# Tuning a minibinder against a dTTP/UTP pyrophosphatase

The target is a dTTP/UTP pyrophosphatase from a Deltaproteobacteria bacterium. The site is an exposed β-strand flanked by helices, with hydrophobic patches among many charged side chains.

Target sequence: MMRLVLASISPRRRELLESLRIPFLAVAPHFEEISDSRLSPSEEALSFAQAKAESLRSDYPDAWIIGGDTLIALAGEKIGKPRDARDAERMLKKLSGKRHEIFTGLALLDAASGKLESSLSRVAIRMKELSATQIAAYVATGEALDKAGAYAIQGLGRDLIESVEGDFDAAVGLPLRELAKILEEWKNAGP

Starting binder, 64 residues: MREITARIFDSNNYLFRVDDQEFYVYKSDDGETWIVEELSEIKNPEIEKELREFLEENLGMKVE

Folding the sequences together gives this model.
Amino acid sequence: MMRLVLASISPRRRELLESLRIPFLAVAPHFEEISDSRLSPSEEALSFAQAKAESLRSDYPDAWIIGGDTLIALAGEKIGKPRDARDAERMLKKLSGKRHEIFTGLALLDAASGKLESSLSRVAIRMKELSATQIAAYVATGEALDKAGAYAIQGLGRDLIESVEGDFDAAVGLPLRELAKILEEWKNAGP
Amino acid sequence: MREITARIFDSNNYLFRVDDQEFYVYKSDDGETWIVEELSEIKNPEIEKELREFLEENLGMKVE
Repeated sequence: MMRLVLASISPRRRELLESLRIPFLAVAPHFEEISDSRLSPSEEALSFAQAKAESLRSDYPDAWIIGGDTLIALAGEKIGKPRDARDAERMLKKLSGKRHEIFTGLALLDAASGKLESSLSRVAIRMKELSATQIAAYVATGEALDKAGAYAIQGLGRDLIESVEGDFDAAVGLPLRELAKILEEWKNAGP
Repeated sequence: MREITARIFDSNNYLFRVDDQEFYVYKSDDGETWIVEELSEIKNPEIEKELREFLEENLGMKVE
């Protein structure tokens, strides 16, 4: 097994990858996440996942590098992180009672050769019909801040969700099923 | 709305899975359009239609 680097400091991505029981190093990517309105949510999730992995290539030239990116979209509109609690309430009101999509891009880069494989996952989320009181109570927990869509699909935010259709790990931040397949195939292909 | 996953081998070659159906999606020889090839033994036109819409709407692919 080559040295494995996760180009992310996200606790959720680190915890997910730990479940594969493969040693790895988690490193902050050298990449600034600035939304590009010309890219669809799918295109941006893929592009950012790839850019994060690529950003560490020169620092870890003998490693396999994992990049990930997760976006929320409602009817094609990217739903970013809230600026503050009021913005979080606005976002949740917008999502309430509707279906939205979580797109997660994954990239695996062999830094030595430049070989790059990617995956894209679309997970459909139906949010419960939420009252203003329920929204305010959730935002008051503090969990909504720093989360795209103003909620965490794990933790307290799971109570806001009526249904999840698709790979739940992808919706959390890393599609372990797809990553494990790619890692196994690269391992079996040998040097 | 169905689950969609894609594995991207390079910029021109994608393997999609939509529910239990698999599709190879690749750029045509002219480089302008994309070809959708059903790989599953039992075809499902409604799933293929959903994939074609996803490709055009979400990935900007002009599908033949």

The binder lays its first strand along the target's Ser118 to Arg122, pairing backbone to backbone, while its helix reaches toward target Phe103 and Ser40. All structures and outcomes here are model predictions, and none has been checked by experiment. Each step is compared with the reference, the best design so far, which is initially the starting binder.

## Step 1: Glu3→Asn and Ala6→Gly

Binder Glu3 rests on target Gly166 and forms a salt bridge with Arg177, while binder Ala6 pairs its backbone with target Leu120. The calculation strongly disfavors these swaps, and the variant has no reliable pose. Glycine may loosen the pairing strand, though the lost charge could also matter.

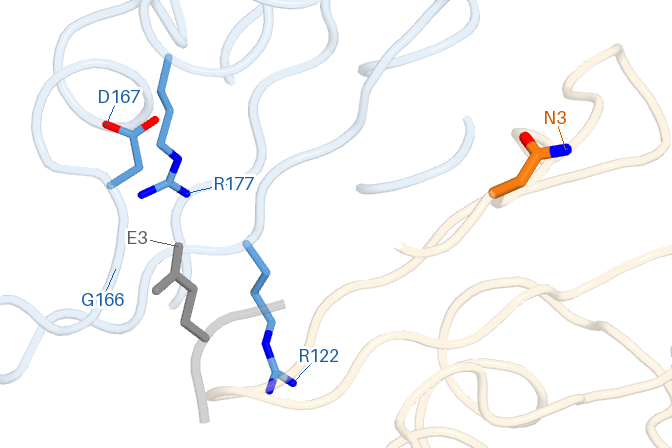
Glu3→Asn overlaid on the reference pose near target Gly166 and Arg177, with the old side chain gray, the new one orange and target residues blue. The close-ups each come from a single predicted structure, whose polar contacts are dashed; the text goes by what most predictions agree on, which may be fewer bonds.

## Step 2: Arg2→Leu and Arg7→Ala

The backbone of binder Arg2 hydrogen-bonds to target Arg122. Binder Arg7 bridges target Glu117 and Glu185 and lies against Ile182. This variant scores far below the reference and cannot be placed with confidence. I suspect Ala7, which has neither arginine's charge nor its reach, but Leu2 may contribute.

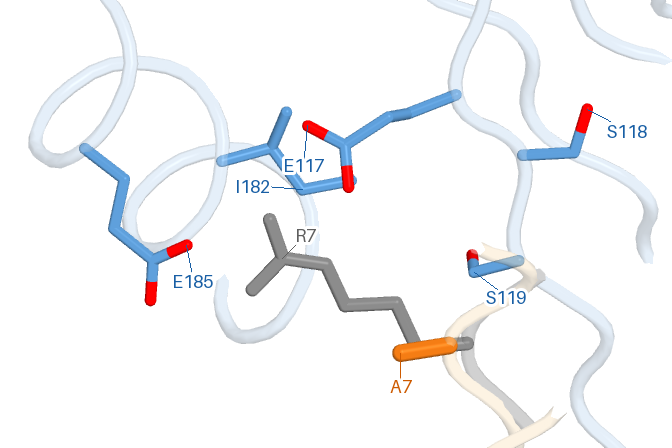
Arg7→Ala overlaid on the reference pose, with target Glu117, Ile182 and Glu185.

## Step 3: Ala6→Phe and Ile8→Arg

Both positions pair with the target strand, binder Ala6 at Leu120 and binder Ile8 at Ser118. Ile8 also contacts target Leu46 and Ser119. The swaps are predicted to weaken binding greatly, leaving no clear arrangement. Phenylalanine may crowd the strand junction, and arginine probably suits the greasy surface of Leu46 poorly.

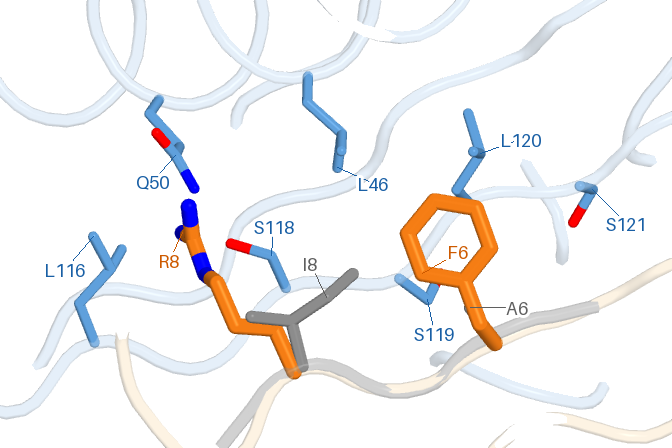
Ala6→Phe and Ile8→Arg overlaid on the reference pose beside target Leu46, Ser118 and Leu120.

## Step 4: Gly60→Glu

Binder Gly60, in a loop after the helix, only grazes target Glu43. Glutamate here underperforms badly in silico, with no trustworthy pose. Repulsion between neighboring carboxylates is a plausible cause.

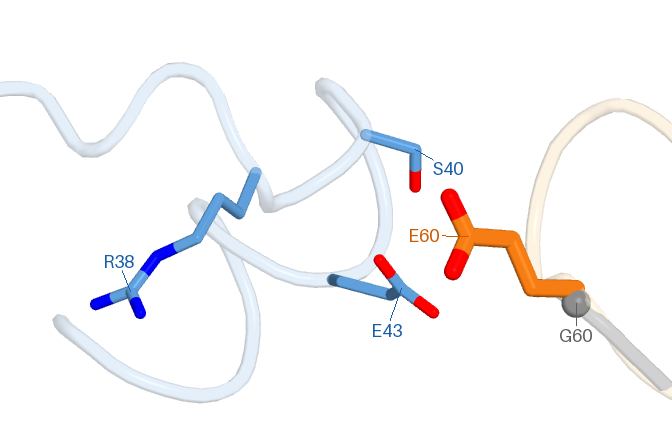
Gly60→Glu overlaid on the reference pose near target Arg38, Ser40 and Glu43.

## Step 5: Gly60→Lys

The same binder glycine, at the fringe of target Glu43, now becomes lysine. The calculation favors this swap. Lys60 lies along Glu43, forms a salt bridge with it and hydrogen-bonds to the backbone of target Arg38. Since the position accepts a long side chain, charge rather than size probably explains step 4. The Lys60 design becomes the reference.

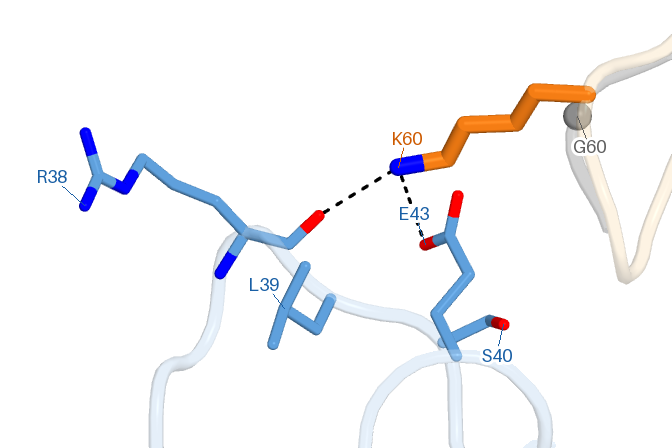
Gly60→Lys with target Arg38, Ser40 and Glu43.

## Step 6: Asn58→Ala

Binder Asn58, on the helix, hydrogen-bonds through its backbone to target Ser40. Alanine is expected to reduce affinity sharply, and no dependable complex emerges. The contact alone does not explain this, because alanine keeps the same backbone groups.

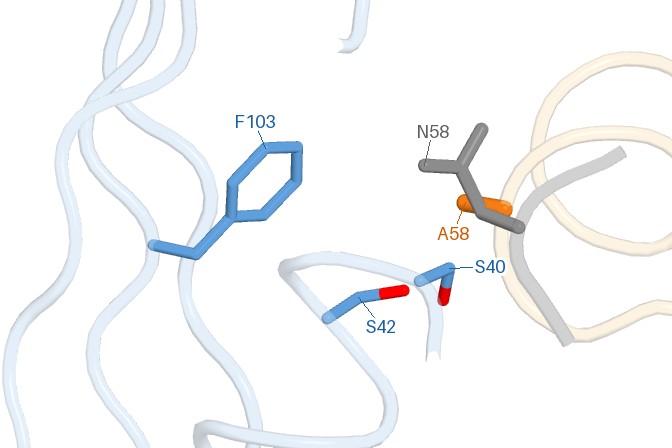
Asn58→Ala with target Ser40, Ser42 and Phe103.

## Step 7: Arg17→Leu and Phe54→Trp

Binder Arg17, on the second strand, sits near the like charge of target Lys181. Binder Phe54 nestles against target Phe103, Leu120 and Arg122. Together the swaps score far below the reference, and the binder's position becomes uncertain. Tryptophan might be too bulky, but its effect cannot be separated from that of Leu17.

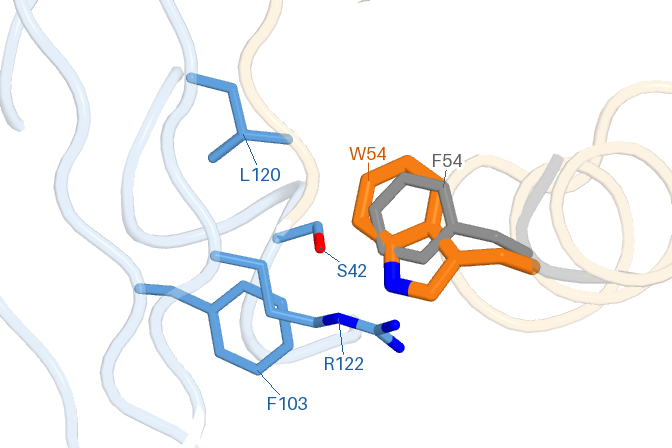
Phe54→Trp overlaid on the reference pose among target Phe103, Leu120 and Arg122.

## Step 8: Glu3→Gln and Phe54→Met

In this reference, binder Glu3 simply rests on target Gly166, and binder Phe54 covers the patch around target Phe103 and Leu120. The variant is heavily disfavored by the calculation and lacks a convincing pose. Flexible methionine may fill that patch less well than a flat ring, although Gln3 could share the blame.

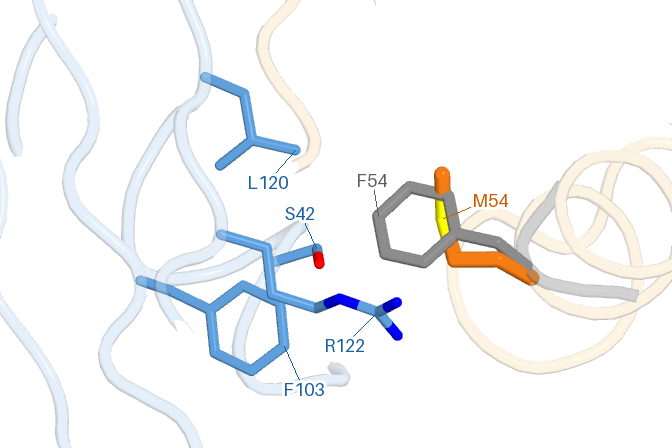
Phe54→Met overlaid on the reference pose among target Phe103, Leu120 and Arg122.

## Step 9: Met1→Ser

Binder Met1 lies across target Glu101 and Ala124. Serine is predicted to weaken binding substantially, and the model finds no secure placement. Although terminal, the methionine may hold down the start of the strand with nonpolar packing that serine is too short to supply.

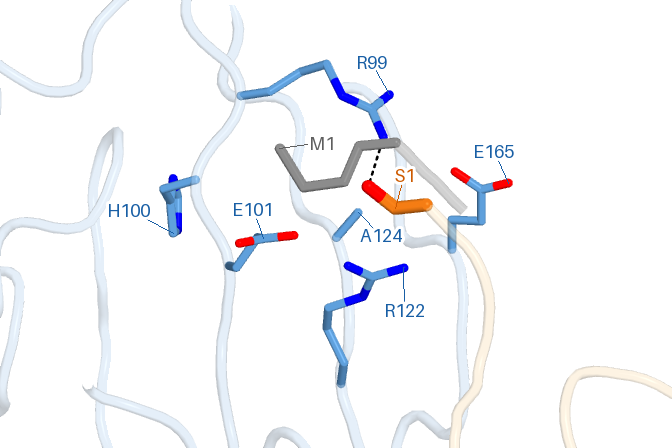
Met1→Ser with target Arg99, Glu101 and Ala124.

## Step 10: Arg17→Leu

Here binder Arg17, close to the positive charge of target Lys181, is swapped alone. The result falls far below the reference in silico, without a well-defined pose. Relieving an apparent repulsion evidently is not enough. Arg17 pairs with target Glu178 in the starting model, so that attraction may matter more. Leu17 could also account for step 7, leaving Trp54 unjudged.

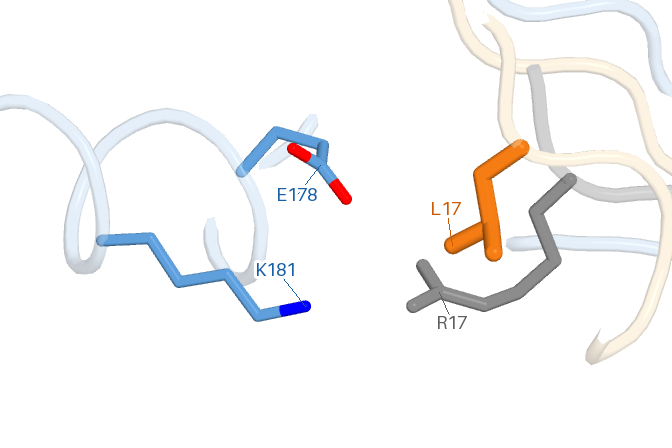
Arg17→Leu with target Glu178 and Lys181.

## Step 11: Glu3→Ala and Phe9→Lys

Binder Glu3 sits on target Gly166, and binder Phe9 only brushes target Leu116 and Glu117. This pair is expected to enhance affinity. Lys9 forms salt bridges with target Glu117 and Glu185, while Ala3 makes only glancing contact with target Arg122, Glu165 and Gly166. Binder Met1 gains packing on target Arg99, binder Ala6 gains a backbone hydrogen bond to Ser119, and binder Thr5 loses its packing on Ser121.

Lysine's match to the acidic patch is the likeliest explanation, though neither swap is isolated. Position 3 can apparently do without glutamate, which shifts suspicion toward Gly6 and Met54 in steps 1 and 8. Both swaps enter the reference.

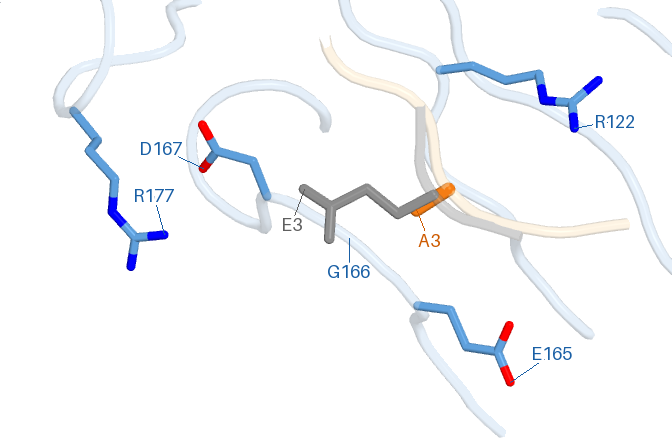
Glu3→Ala with target Arg122, Glu165, Gly166 and Arg177.

## Step 12: Asp19→Glu and Asn58→Glu

Binder Asp19 has no persistent target contact, and binder Asn58 has its backbone hydrogen bond to target Ser40. The variant outperforms the reference in silico. Glu58 keeps that bond, adds side-chain hydrogen bonds to target Ser40 and Ser42, including the Ser42 backbone, and packs against Ser42 and Phe103. Glu19 stays clear of the target.

In exchange, binder Phe54 loses contact with target Phe103, and binder Lys60 gives up its Arg38 bond and its packing on Glu43, keeping the salt bridge. Glutamate's extra reach at position 58 probably outweighs these losses, although Glu19 could act indirectly. Both are carried forward.

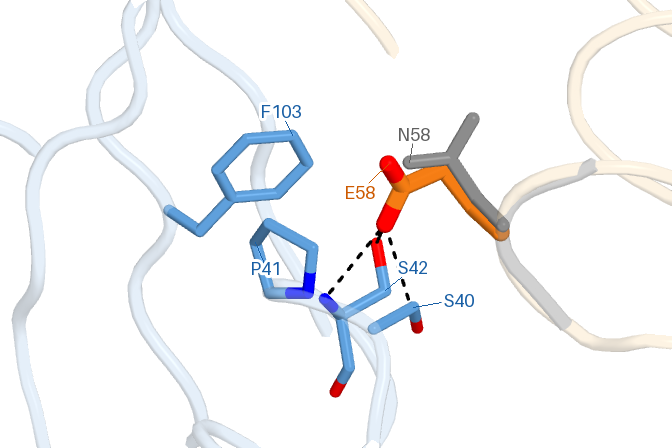
Asn58→Glu with target Ser40, Ser42 and Phe103.

## Step 13: Arg7→Gln and Lys9→Arg

Binder Arg7 and Lys9 share target Glu117 and Glu185 as salt-bridge partners, and Arg7 also leans on Ile182. The calculation disfavors the swaps by a wide margin and gives no firm pose. Position 9 stays positive, so neutralizing position 7 seems the more likely cause, consistent with step 2.

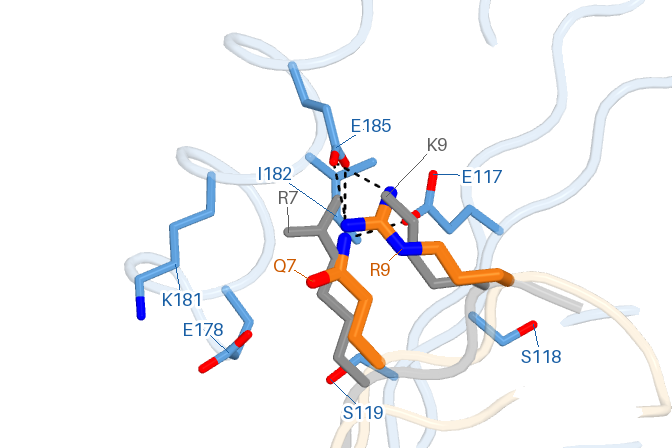
Arg7→Gln and Lys9→Arg with target Glu117, Ile182 and Glu185.

## Step 14: Ile8→Val and Glu58→Ile

Binder Ile8 contacts target Leu46 and pairs with Ser118, while binder Glu58 hydrogen-bonds to target Ser40 and Ser42 and touches Phe103. A large drop in affinity is predicted, and the binding mode is unresolved. Isoleucine's side chain cannot hydrogen-bond to the serines, and valine may fall short of Leu46.

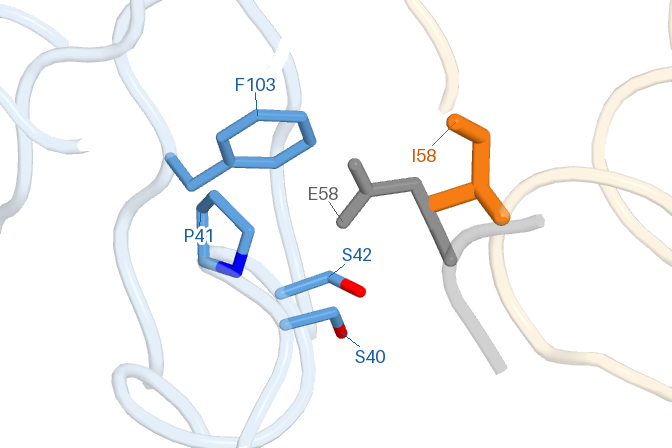
Glu58→Ile with target Ser40, Ser42 and Phe103.

## Step 15: Ile8→Asn and Glu58→Asp

Again the swaps fall on binder Ile8, against target Leu46 and Ser118, and binder Glu58, at the target serines and Phe103. The design scores far below the reference. Asn8 and Asp58 retain their backbone bonds to target Ser118 and Ser40 respectively, but the side-chain contacts vanish, and binder Lys9 loses its salt bridge to target Glu117. Aspartate has glutamate's charge, so reach seems to matter at position 58, though the lost Leu46 packing may be equally important.

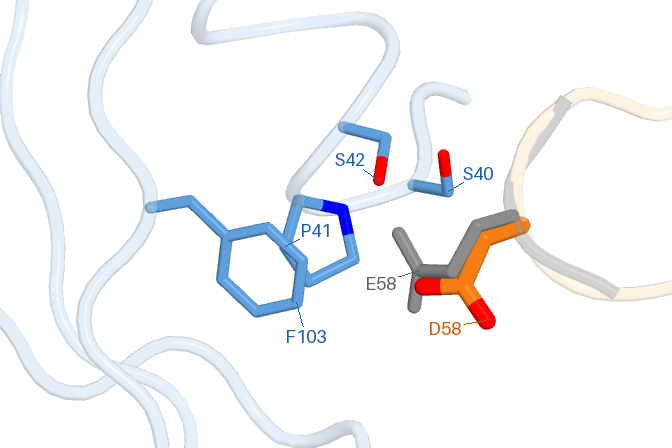
Glu58→Asp with target Ser40, Ser42 and Phe103.

## Step 16: Arg7→Phe and Glu50→Asn

Binder Arg7 engages target Glu117, Glu185 and Ile182, and binder Glu50 forms a salt bridge from the helix to target Arg122. The pair underperforms severely in silico and yields no credible complex. Phenylalanine might still cover Ile182, but both swaps remove a complementary charge, and either loss could be responsible.

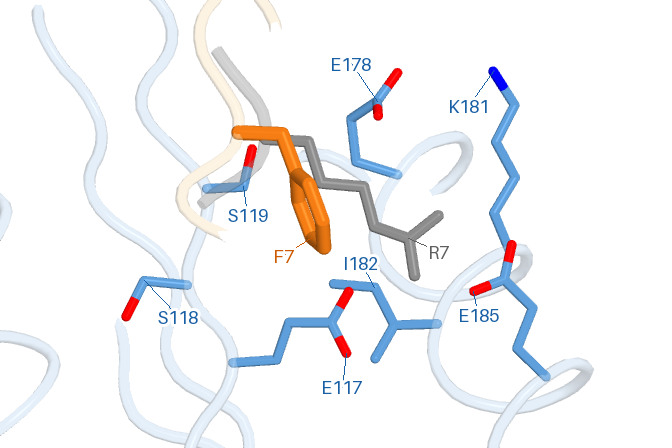
Arg7→Phe overlaid on the reference pose, with target Glu117, Ile182 and Glu185.

## Step 17: Glu57→Gln and Lys60→Gln

Binder Glu57 just skims target Ser40, and binder Lys60 has its salt bridge to target Glu43. The variant scores about level with the reference, which stays in place. Gln57 remains marginal, and Gln60 packs against Glu43 without a charge pair. Unless the swaps offset each other, a long neutral polar side chain seems to serve at position 60 about as well as lysine.

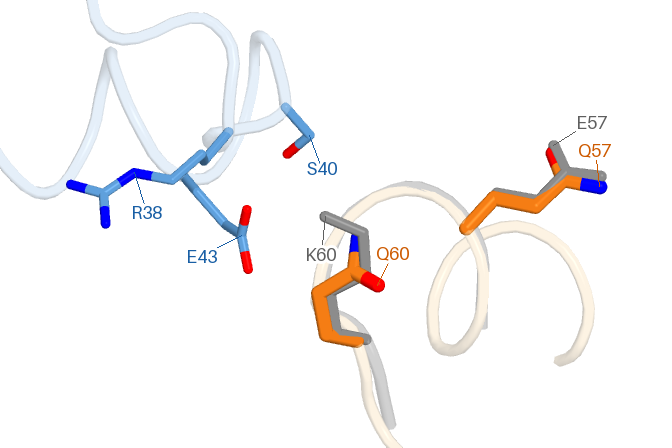
Glu57→Gln and Lys60→Gln with target Arg38, Ser40 and Glu43.

## Step 18: Ala6→Arg and Arg17→Glu

Binder Ala6 makes backbone hydrogen bonds to target Ser119 and Leu120. In this reference, binder Arg17 pairs with target Glu178 while remaining near Lys181. The swaps are expected to reduce affinity greatly, and no pose is well supported. Arginine may crowd the strand junction, while Glu17 could repel Glu178 even as it complements Lys181.

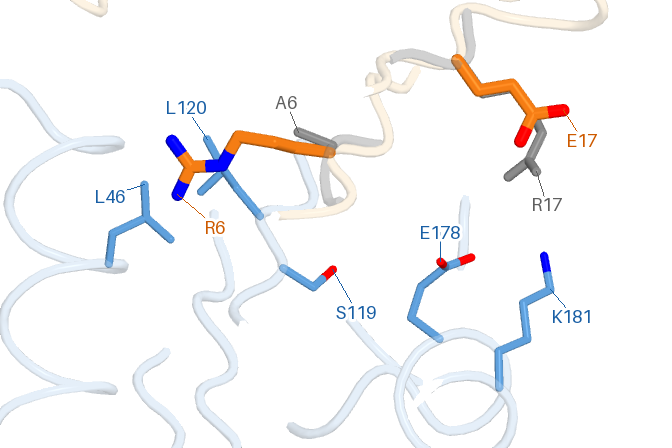
Ala6→Arg and Arg17→Glu overlaid on the reference pose, with target Ser119, Leu120, Glu178 and Lys181.

## The resulting design

The best design overall comes from step 12 and carries Glu3→Ala, Phe9→Lys, Asp19→Glu, Asn58→Glu and Gly60→Lys. It is predicted to bind far more strongly than the starting binder, and its interface is modelled with confidence.

Final sequence: MRAITARIKDSNNYLFRVEDQEFYVYKSDDGETWIVEELSEIKNPEIEKELREFLEEELKMKVE

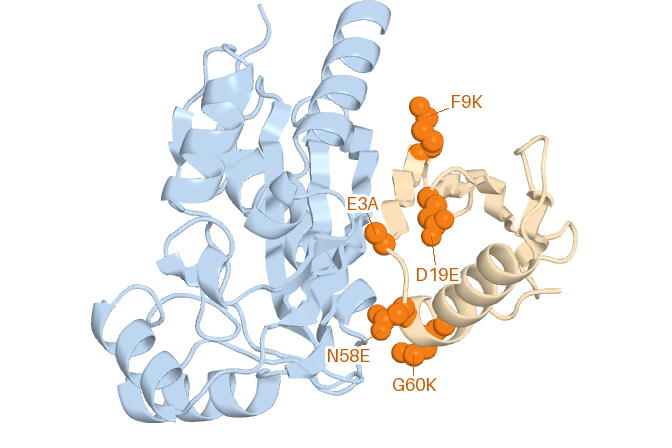
The whole final complex, with the target pale blue, the binder pale orange and the side chains that differ from the start as orange spheres.

## What this target wants

The predictions favor a binder strand that pairs through positions 4, 6 and 8 with target Arg122, Leu120 and Ser118. They favor keeping alanine at 6, isoleucine at 8 against target Leu46, and phenylalanine at 54 over target Leu120 and Arg122, although those positions are changed only in paired swaps. Binder Met1 supplies nonpolar packing that serine does not appear to replace.

Around this core, the preferred charges complement the target: binder Arg7 and Lys9 facing Glu117 and Glu185, binder Arg17 near Glu178, and binder Glu50 at Arg122. Position 58 appears to want a long hydrogen-bond acceptor such as glutamate for target Ser40 and Ser42. Position 60 accepts lysine or, apparently, glutamine beside target Glu43.

The calculations argue against an acid at binder position 60, alanine at 58 and leucine at 17, each tested alone. Less directly, they discourage neutralizing position 7, putting glycine or bulk at 6, making 8 polar, and using a shorter acid or a nonpolar side chain at 58.